Biochemist: The target is an archaeal Rieske domain-containing protein: MPLFRVARKDEIPIGRGKQFRISGKDIAVFNVNGNYYATEAYCRHQDAPLADGTLYGEVVECFMHRWHYNVKDGRLLDHIKGVRLETYRVEVRGDEIYVEL

The starting nanobody, numbered sequentially, is: EVQLVESGGGLVQAGGSLRLSCAASGFTGISIIMGWYRQAPGKQRVVVASINRYGPTQYSNSVKGRFTISRDNAKNTVYLQMNSLKPEDTAVYYCAKKVLYYTGGEYYVEGYWGQGTQVTVSS

Co-folded model of the target and the binder:
Amino acid sequence: MPLFRVARKDEIPIGRGKQFRISGKDIAVFNVNGNYYATEAYCRHQDAPLADGTLYGEVVECFMHRWHYNVKDGRLLDHIKGVRLETYRVEVRGDEIYVEL
Amino acid sequence: EVQLVESGGGLVQAGGSLRLSCAASGFTGISIIMGWYRQAPGKQRVVVASINRYGPTQYSNSVKGRFTISRDNAKNTVYLQMNSLKPEDTAVYYCAKKVLYYTGGEYYVEGYWGQGTQVTVSS
């Protein structure tokens, strides 16, 4: 599976996310206490960018309607059952973040 | 054991003001959202205002500029200041809280509701 270089570690501060367009896909990458997780970029409700949401550890709150997802496995934690974001494997090599698409 | 207790509802003339309070007690998880919903007769319960743990607020379009949500963390209480009230604001107002728990290696979000307080705005 190909790995794509996304960013340096310091481009995504702890407790923050950032959106990237890589290989034709929009993804969000979140820094959870020094561990990086990647999901599809948009909330399944109304396509709000998840990277702009509030993090509570590994739980992101979408800013538009306050839907809550676990960024580690993509699960929606409230509102409706059975919704899951696509997630992508992340590898850190030195100070560089890579995502497997 | 967990409780959300609303107060401050009542009857008020159009153009008047009311302040609702919601006191939270007994919760052991991380409070991530507190807010107010309302339900008019024959209608669905809809969001009015919310505030997250770090302070950012949200308002429905129908109340922006008239209603203000705030909180006092020392008292575990959230407030709704309602100004310039209109007859269409008549509803039962419910306090709501979302709590993040970590149990068995998993994160869960649980939602809680108060019993509601009636607000009636006469013309």
């Amino acid at each position: 599976m190909p790995l794509f270089r996304v960013a340096r570690k310091d481009e995504i501060p702890i407790g923050r996310g950032k959106q990237f367009r890589i290989s034709g896909k929009d993804i969000a990458v979140f820094n959870v206490n020094g561990n990086y997780y990647a999901t599809e970029a948009y909330c399944r409700h109304q396509d709000a960018p998840l990277a702009d949401g509030t993090l509570y550890g590994e739980v992101v709150e979408c800013f538009m309607h306050r839907w809550h997802y676990n960024v580690k496995d993509g699960r929606l934690l409230d509102h409706i059952k059975g919704v899951r974001l696509e997630t992508y494997r992340v590898e850190v090599r030195g100070d560089e973040i890579y995502v497997e698409l | 054991e967990v409780q959300l207790v609303e107060s401050g509802g009542g009857l008020v003339q159009a153009g008047g003001s009311l302040r609702l309070s919601c006191a939270a007690s007994g919760f052991t998880g991380i409070s991530i959202i507190m807010g107010w919903y309302r339900q008019a007769p024959g209608k669905q319960r809809v969001v009015v205002a919310s505030i997250n743990r770090y302070g950012p607020t949200q308002y429905s379009n129908s109340v922006k500029g008239r209603f203000t949500i705030s909180r006092d963390n020392a008292k575990n209480t959230v407030y709704l200041q309602m100004n310039s009230l209109k007859p269409e604001d008549t509803a039962v107002y419910y306090c709501a809280k979302k709590v993040l728990y970590y149990t068995g290696g998993e994160y869960y979000v649980e939602g809680y509701w108060g019993q509601g307080t009636q607000v009636t705005v006469s013309s």

Every structure and binding effect we discuss is computed rather than measured.

Tell me plainly whether the binder mutation Y54->N helps or harms binding.

Structural biologist: Y54, in CDR2, rests against target T54 and Y56. The mutation harms predicted binding badly. No reliable pose emerges, so I can only infer that this sequence depends on the ring's packing. The starting design remains the parent sequence, our best so far.

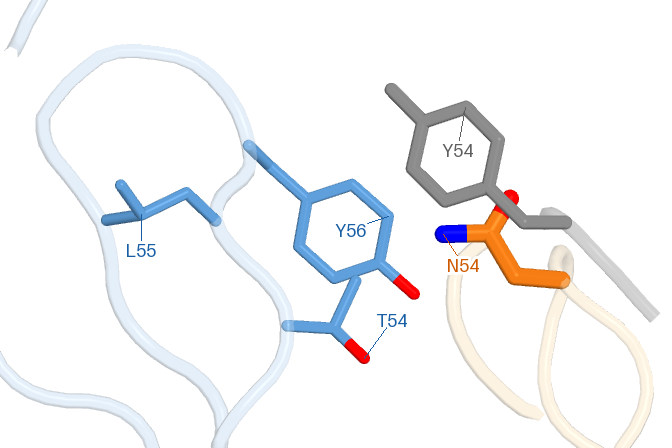
Y54->N near target T54, L55 and Y56, with the old side chain gray, the new one orange and target residues blue. In every panel, a dashed line is a polar contact in that particular model; some don't hold up in repeat predictions, and the text doesn't count them.

Biochemist: Will I33->W let the binder engage the target more strongly?

Structural biologist: I33, in CDR1, sits against target E61, R66 and H68. No, predicted binding is far weaker. The mutant cannot be placed with confidence; tryptophan may be too bulky here.

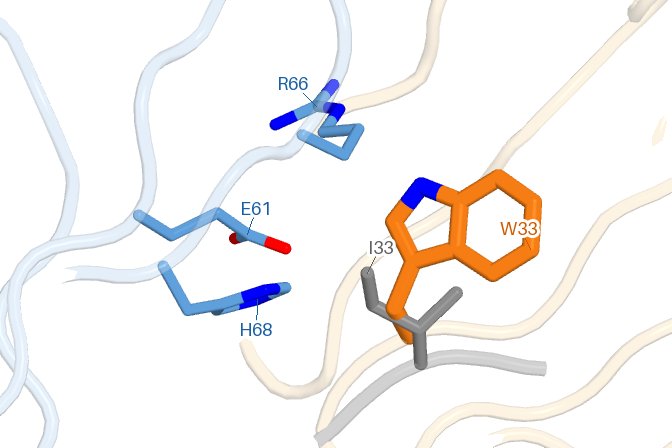
I33->W near target E61, R66 and H68.

Biochemist: I'm deciding whether to order I32->M. Does it bind better or worse than the parent sequence?

Structural biologist: I32 touches target Y56 and H68, with a backbone hydrogen bond to Y56. Predicted binding is about the same. Methionine keeps those contacts and apparently adds nothing, so isoleucine stays.

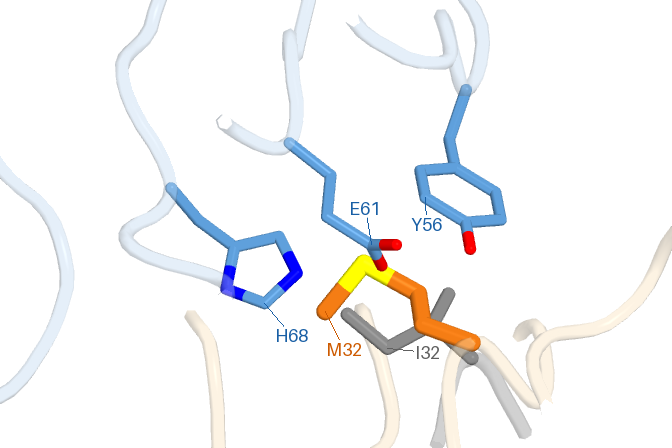
I32->M near target Y56, E61 and H68.

Biochemist: Do P56->Y and E106->F together help or harm?

Structural biologist: Binder P56 has a backbone hydrogen bond to target R66, while E106, in CDR3, forms a salt bridge with target R75 near the like-charged D73. The pair harms predicted binding severely. Without a trustworthy pose, I cannot explain the loss or blame either mutation.

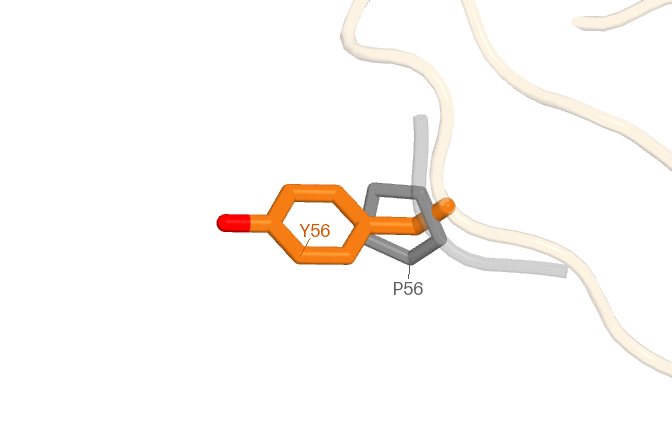
P56->Y, with the mutant laid onto the earlier design's pose and no target residue close enough to draw.

Biochemist: Will I33->V with L100->W strengthen binding?

Structural biologist: I33 meets target E61, R66 and H68, and L100, in CDR3, leans on target V59. No, expected binding is much weaker, with no dependable pose. Tryptophan might crowd that patch, but neither mutation is isolated here.

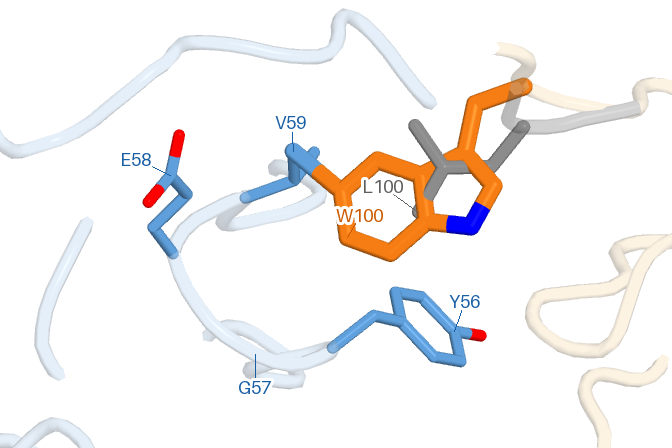
L100->W near target Y56, G57, E58 and V59.

Biochemist: Is Q58->I better or worse than the parent sequence?

Structural biologist: Q58, in CDR2, hydrogen-bonds to the backbone of target F63 and M64, and both touches and hydrogen-bonds to R66. Better; predicted binding improves, and we keep the mutation. Isoleucine gives up those bonds and packs against M64 and R66, suggesting that this patch prefers nonpolar contact.

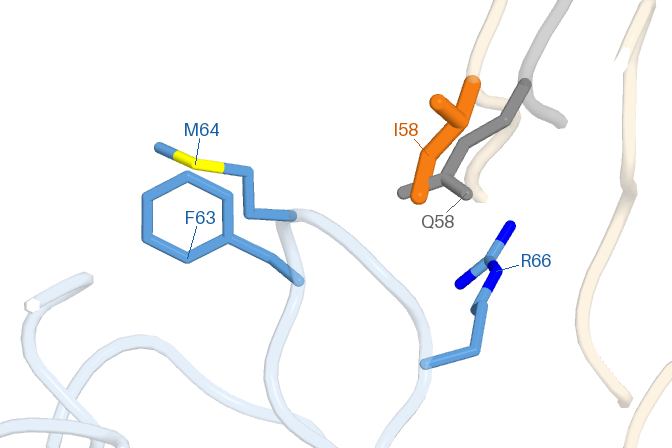
Q58->I near target F63, M64 and R66.

Biochemist: Tell me whether I32->T with I33->V helps or harms.

Structural biologist: Between them, the isoleucines cover target Y56, E61, R66 and H68. The pair helps predicted binding, and both join the parent sequence. T32 retains the old contacts and adds a hydrogen bond to target H68, while V33 touches only R66. The new hydroxyl may matter, though I cannot divide the credit.

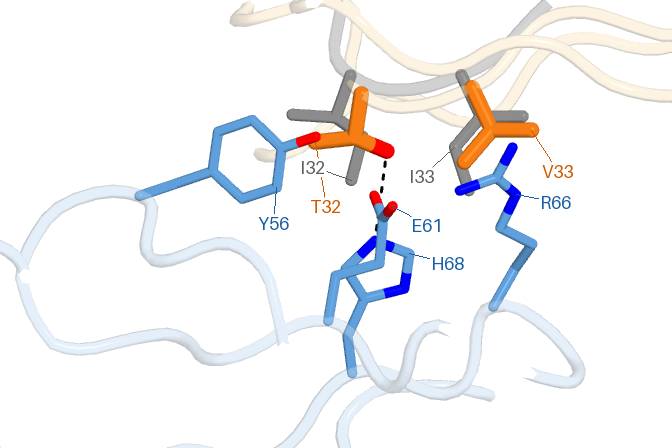
I32->T and I33->V near target Y56, E61, R66 and H68.

Biochemist: Will I51->H make the binder hold on more strongly?

Structural biologist: I51, in CDR2, only grazes target R66. No, far less strongly, by prediction. Histidine also grazes it, and binder P56 gains contact with target F63. However, binder N52, R53 and I58 lose interactions with target T54, Y56 and R66, respectively. Isoleucine probably supports the loop's shape.

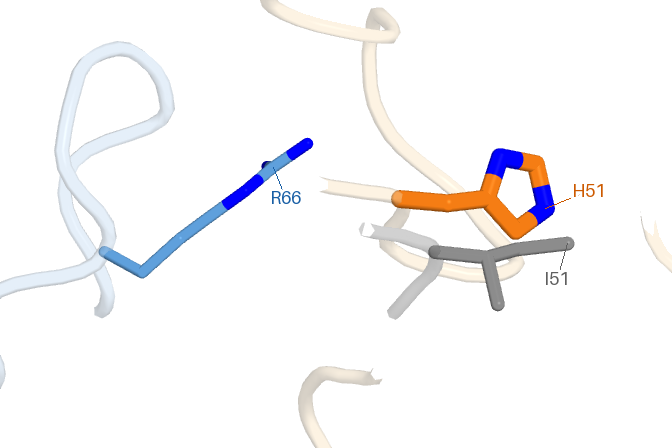
I51->H near target R66.

Biochemist: Would a K98->N mutant bind better or worse?

Structural biologist: K98, in CDR3, forms a salt bridge with target D78 and hydrogen-bonds to the backbone of R66. Much worse; computed binding drops sharply. Asparagine scarcely reaches target H68 and D78, and binder T32 loses its bond to H68. Lysine's length and charge both seem useful.

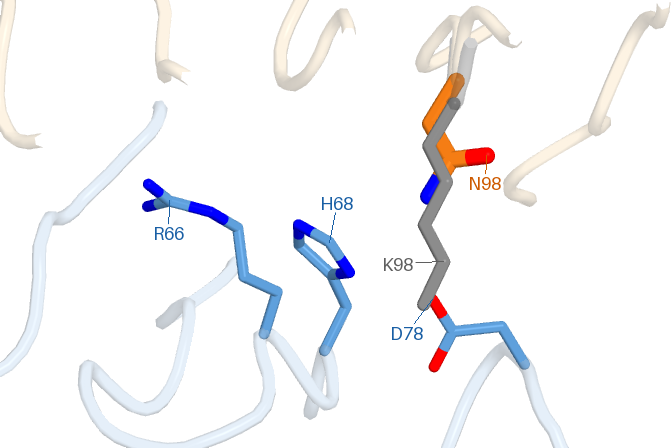
K98->N near target R66, H68 and D78.

Biochemist: Does I51->R help or harm?

Structural biologist: Again, I51 makes only glancing contact with target R66. The mutation harms predicted binding. Arginine is just as peripheral, and binder N52 gains packing against target E61, so the contacts don't explain the loss.

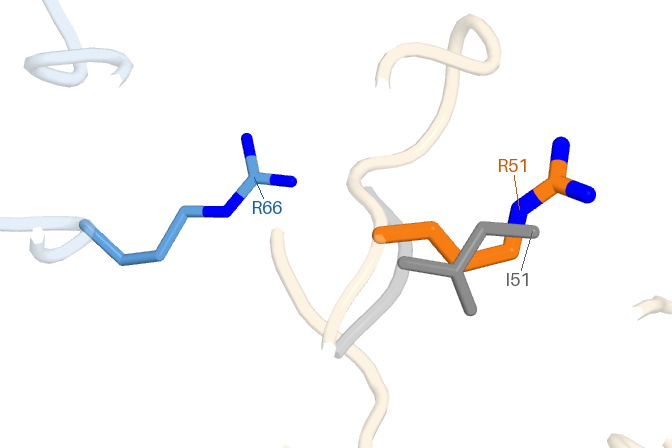
I51->R near target R66.

Biochemist: Will I58->Y let the binder engage more strongly?

Structural biologist: I58 lies against target M64 and R66. Yes, more strongly in the prediction, so Y58 enters the parent sequence. It packs against target F63 and M64, which plausibly suit an aromatic ring. Elsewhere, binder V33 gains contact with target E61 and binder V109 gains a backbone hydrogen bond with target L77, while binder S50 loses its backbone bond to R66.

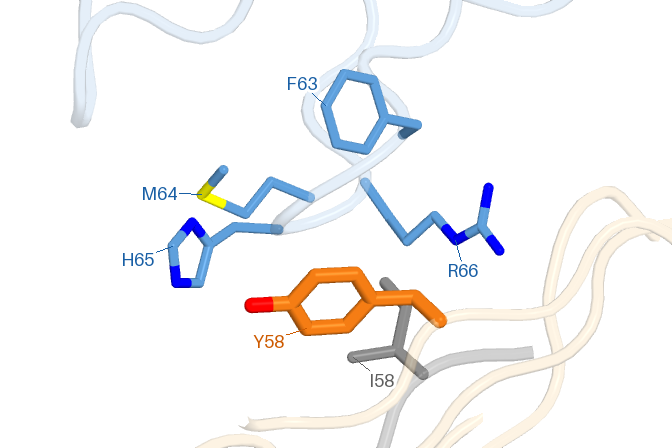
I58->Y near target F63, M64, H65 and R66.

Biochemist: Suppose I order I51->R with N52->D. Better or worse?

Structural biologist: I51 skims target R66, and N52 hydrogen-bonds to target T54 and E61. Far worse; predicted binding falls steeply. R51 still skims R66, while D52 bonds to target Y56 instead and puts a negative charge beside E61. Neighboring contacts shift, and binder V109 loses its bond with target L77. Repulsion probably compounds the cost of R51.

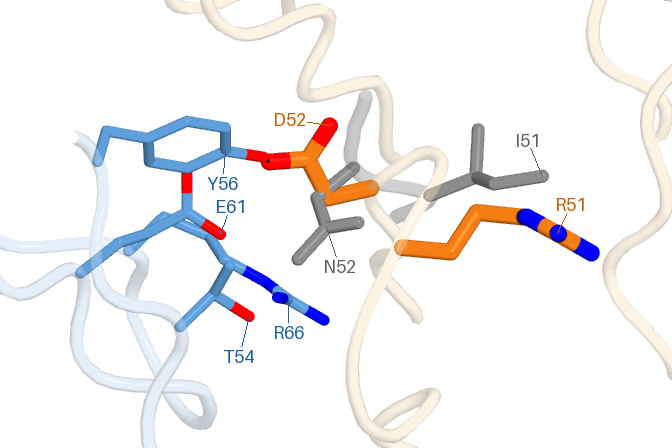
I51->R and N52->D near target T54, Y56, E61 and R66.

Biochemist: Plainly, does P56->N help or harm?

Structural biologist: P56 has that backbone hydrogen bond to target R66. Neither, really, according to the prediction. Asparagine preserves the bond, presumably because it needs no particular side chain. The parent sequence is unchanged.

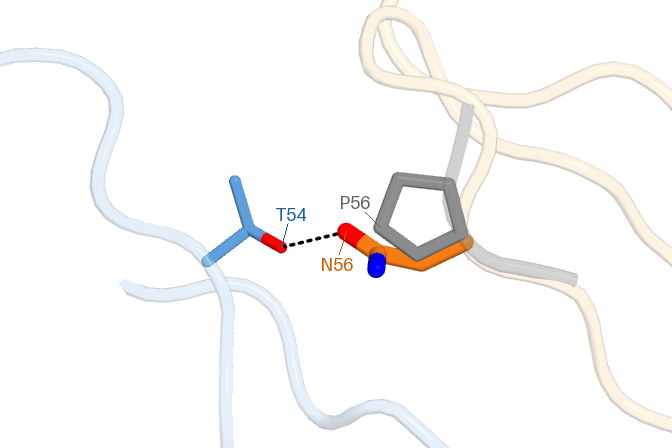
P56->N near target T54.

Biochemist: Will Y54->N and P56->N together give stronger binding?

Structural biologist: Y54 rests on target T54 and Y56, and P56 bonds to target R66. Yes, predicted binding is stronger, and both are carried forward. N54 hardly contacts T54, but N56 keeps the backbone bond and adds another hydrogen bond to R66. Y54->N alone was very damaging in the starting design and P56->N alone was neutral, so context seems decisive. Perhaps losing the ring lets N56 settle differently.

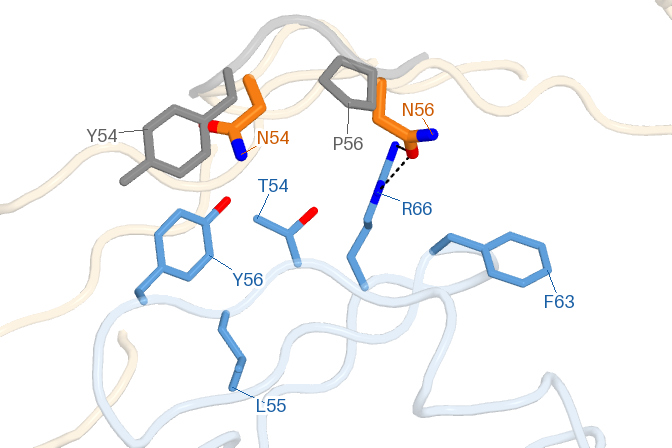
Y54->N and P56->N near target T54, Y56, F63 and R66.

Biochemist: Does N56->V with L100->I bind better or worse than that parent sequence?

Structural biologist: N56 hydrogen-bonds to target R66, and L100 touches target V59. Worse; expected binding drops. V56 keeps only the backbone bond, while I100 touches target Y56 as well as V59. The lost hydrogen bond is a plausible cause, but either mutation could contribute.

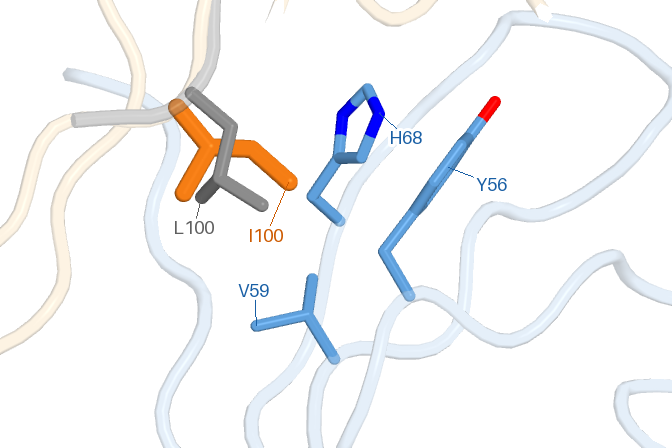
L100->I near target Y56, V59 and H68.

Biochemist: Is T57->Q a help or a harm?

Structural biologist: T57, in CDR2, just brushes target R66. Neither; modelled binding is about the same. Glutamine is equally marginal, so this side chain probably contributes little. Threonine stays.

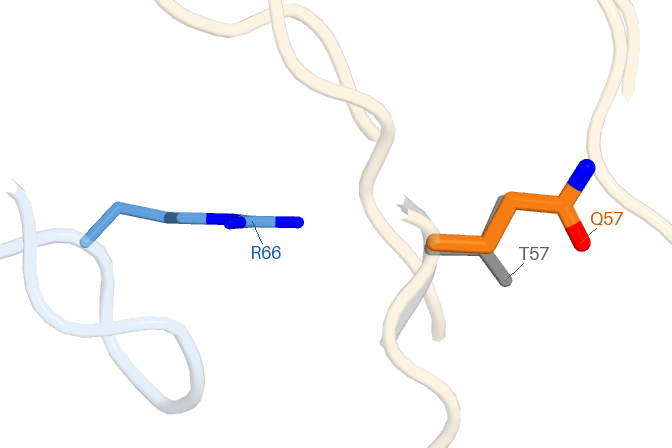
T57->Q near target R66.

Biochemist: Will K98->T engage the target more strongly?

Structural biologist: K98 pairs with target D78, bonds to the backbone of R66 and lies against H68. No, less strongly, as computed. Threonine keeps only the H68 contact. Binder T32, V109 and E110 also lose interactions with target H68, L77 and H79, respectively. As with asparagine, a short neutral side chain seems unable to replace lysine.

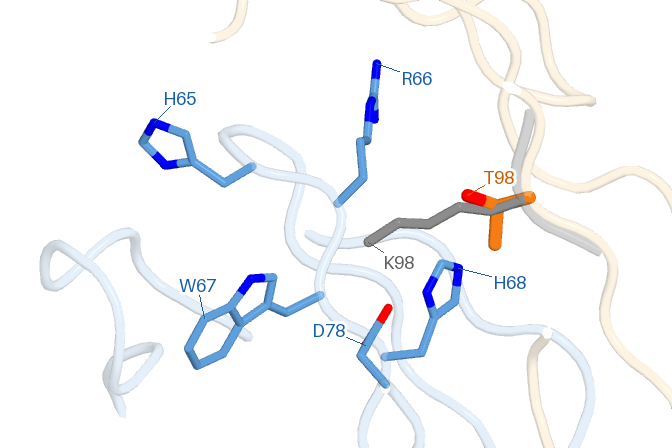
K98->T near target R66, H68 and D78.

Biochemist: If I order V33->Y, should I expect better or worse binding?

Structural biologist: V33 fits against target E61 and R66. Worse; predicted binding drops. Tyrosine keeps R66 but loses E61, while binder T32 gains a hydrogen bond to E61 and binder V47 meets target H65. The ring may nudge the binder into a poorer fit.

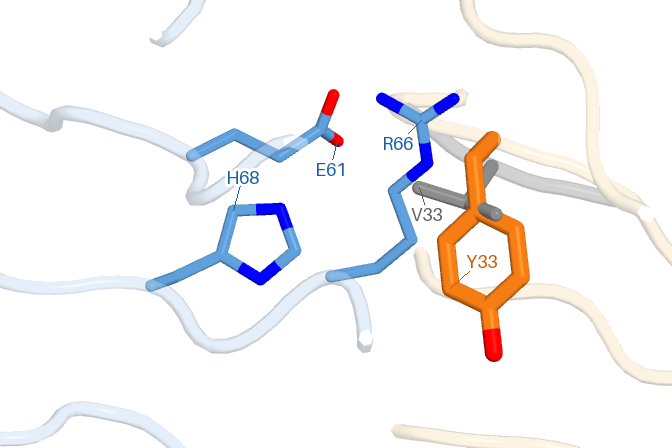
V33->Y near target E61, R66 and H68.

Biochemist: Does V33->H help or harm?

Structural biologist: It replaces the same valine against target E61 and R66, and it harms predicted binding. The contacts shift as with tyrosine, and binder V109 also loses its backbone bond with target L77. This position appears to accommodate rings poorly, so valine stays.

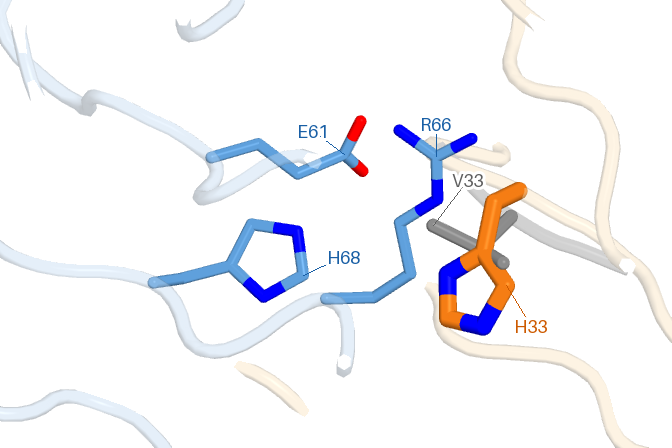
V33->H near target E61, R66 and H68.

Biochemist: Which design is best overall?

Structural biologist: The one carrying I32->T, I33->V, Y54->N, P56->N and Q58->Y. It is predicted to bind far better than the start, with moderate confidence in the modelled interface. Its sequence is: EVQLVESGGGLVQAGGSLRLSCAASGFTGISTVMGWYRQAPGKQRVVVASINRNGNTYYSNSVKGRFTISRDNAKNTVYLQMNSLKPEDTAVYYCAKKVLYYTGGEYYVEGYWGQGTQVTVSS

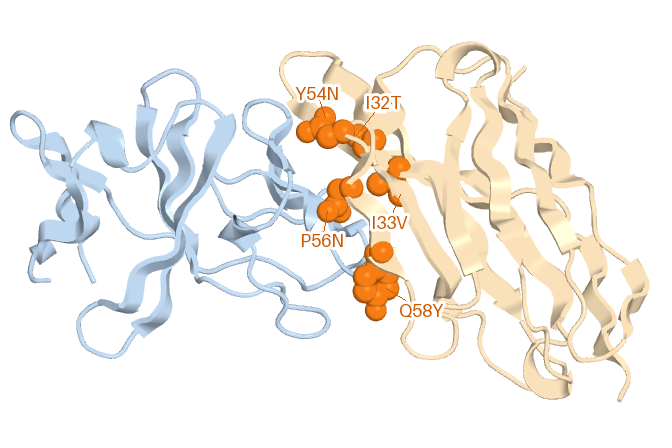
The final complex, with the target pale blue, the binder pale orange and side chains that differ from the start as orange spheres.

Biochemist: What does this target want from a binder?

Structural biologist: In CDR1, the predictions favor compact side chains: threonine at 32 against target Y56 and H68, and valine at 33 against target E61 and R66. In CDR2, they favor neutral hydrogen-bonding residues, with asparagine at 52 for target T54 and E61, and asparagine at 56, accompanied by N54, for target R66. Position 58 does best with an aromatic ring against target M64.

In CDR3, they favor a long, positive lysine at 98 facing target D78. Around it, binder L100 and Y107 cover target V59, while binder V109 and E110 engage the target loop from L77 to H79.

The predictions argue against rings at 33, short neutral residues at 98 and, probably, a negative charge at 52 beside target E61. They also favor leaving binder I51 alone, even though it hardly meets the target.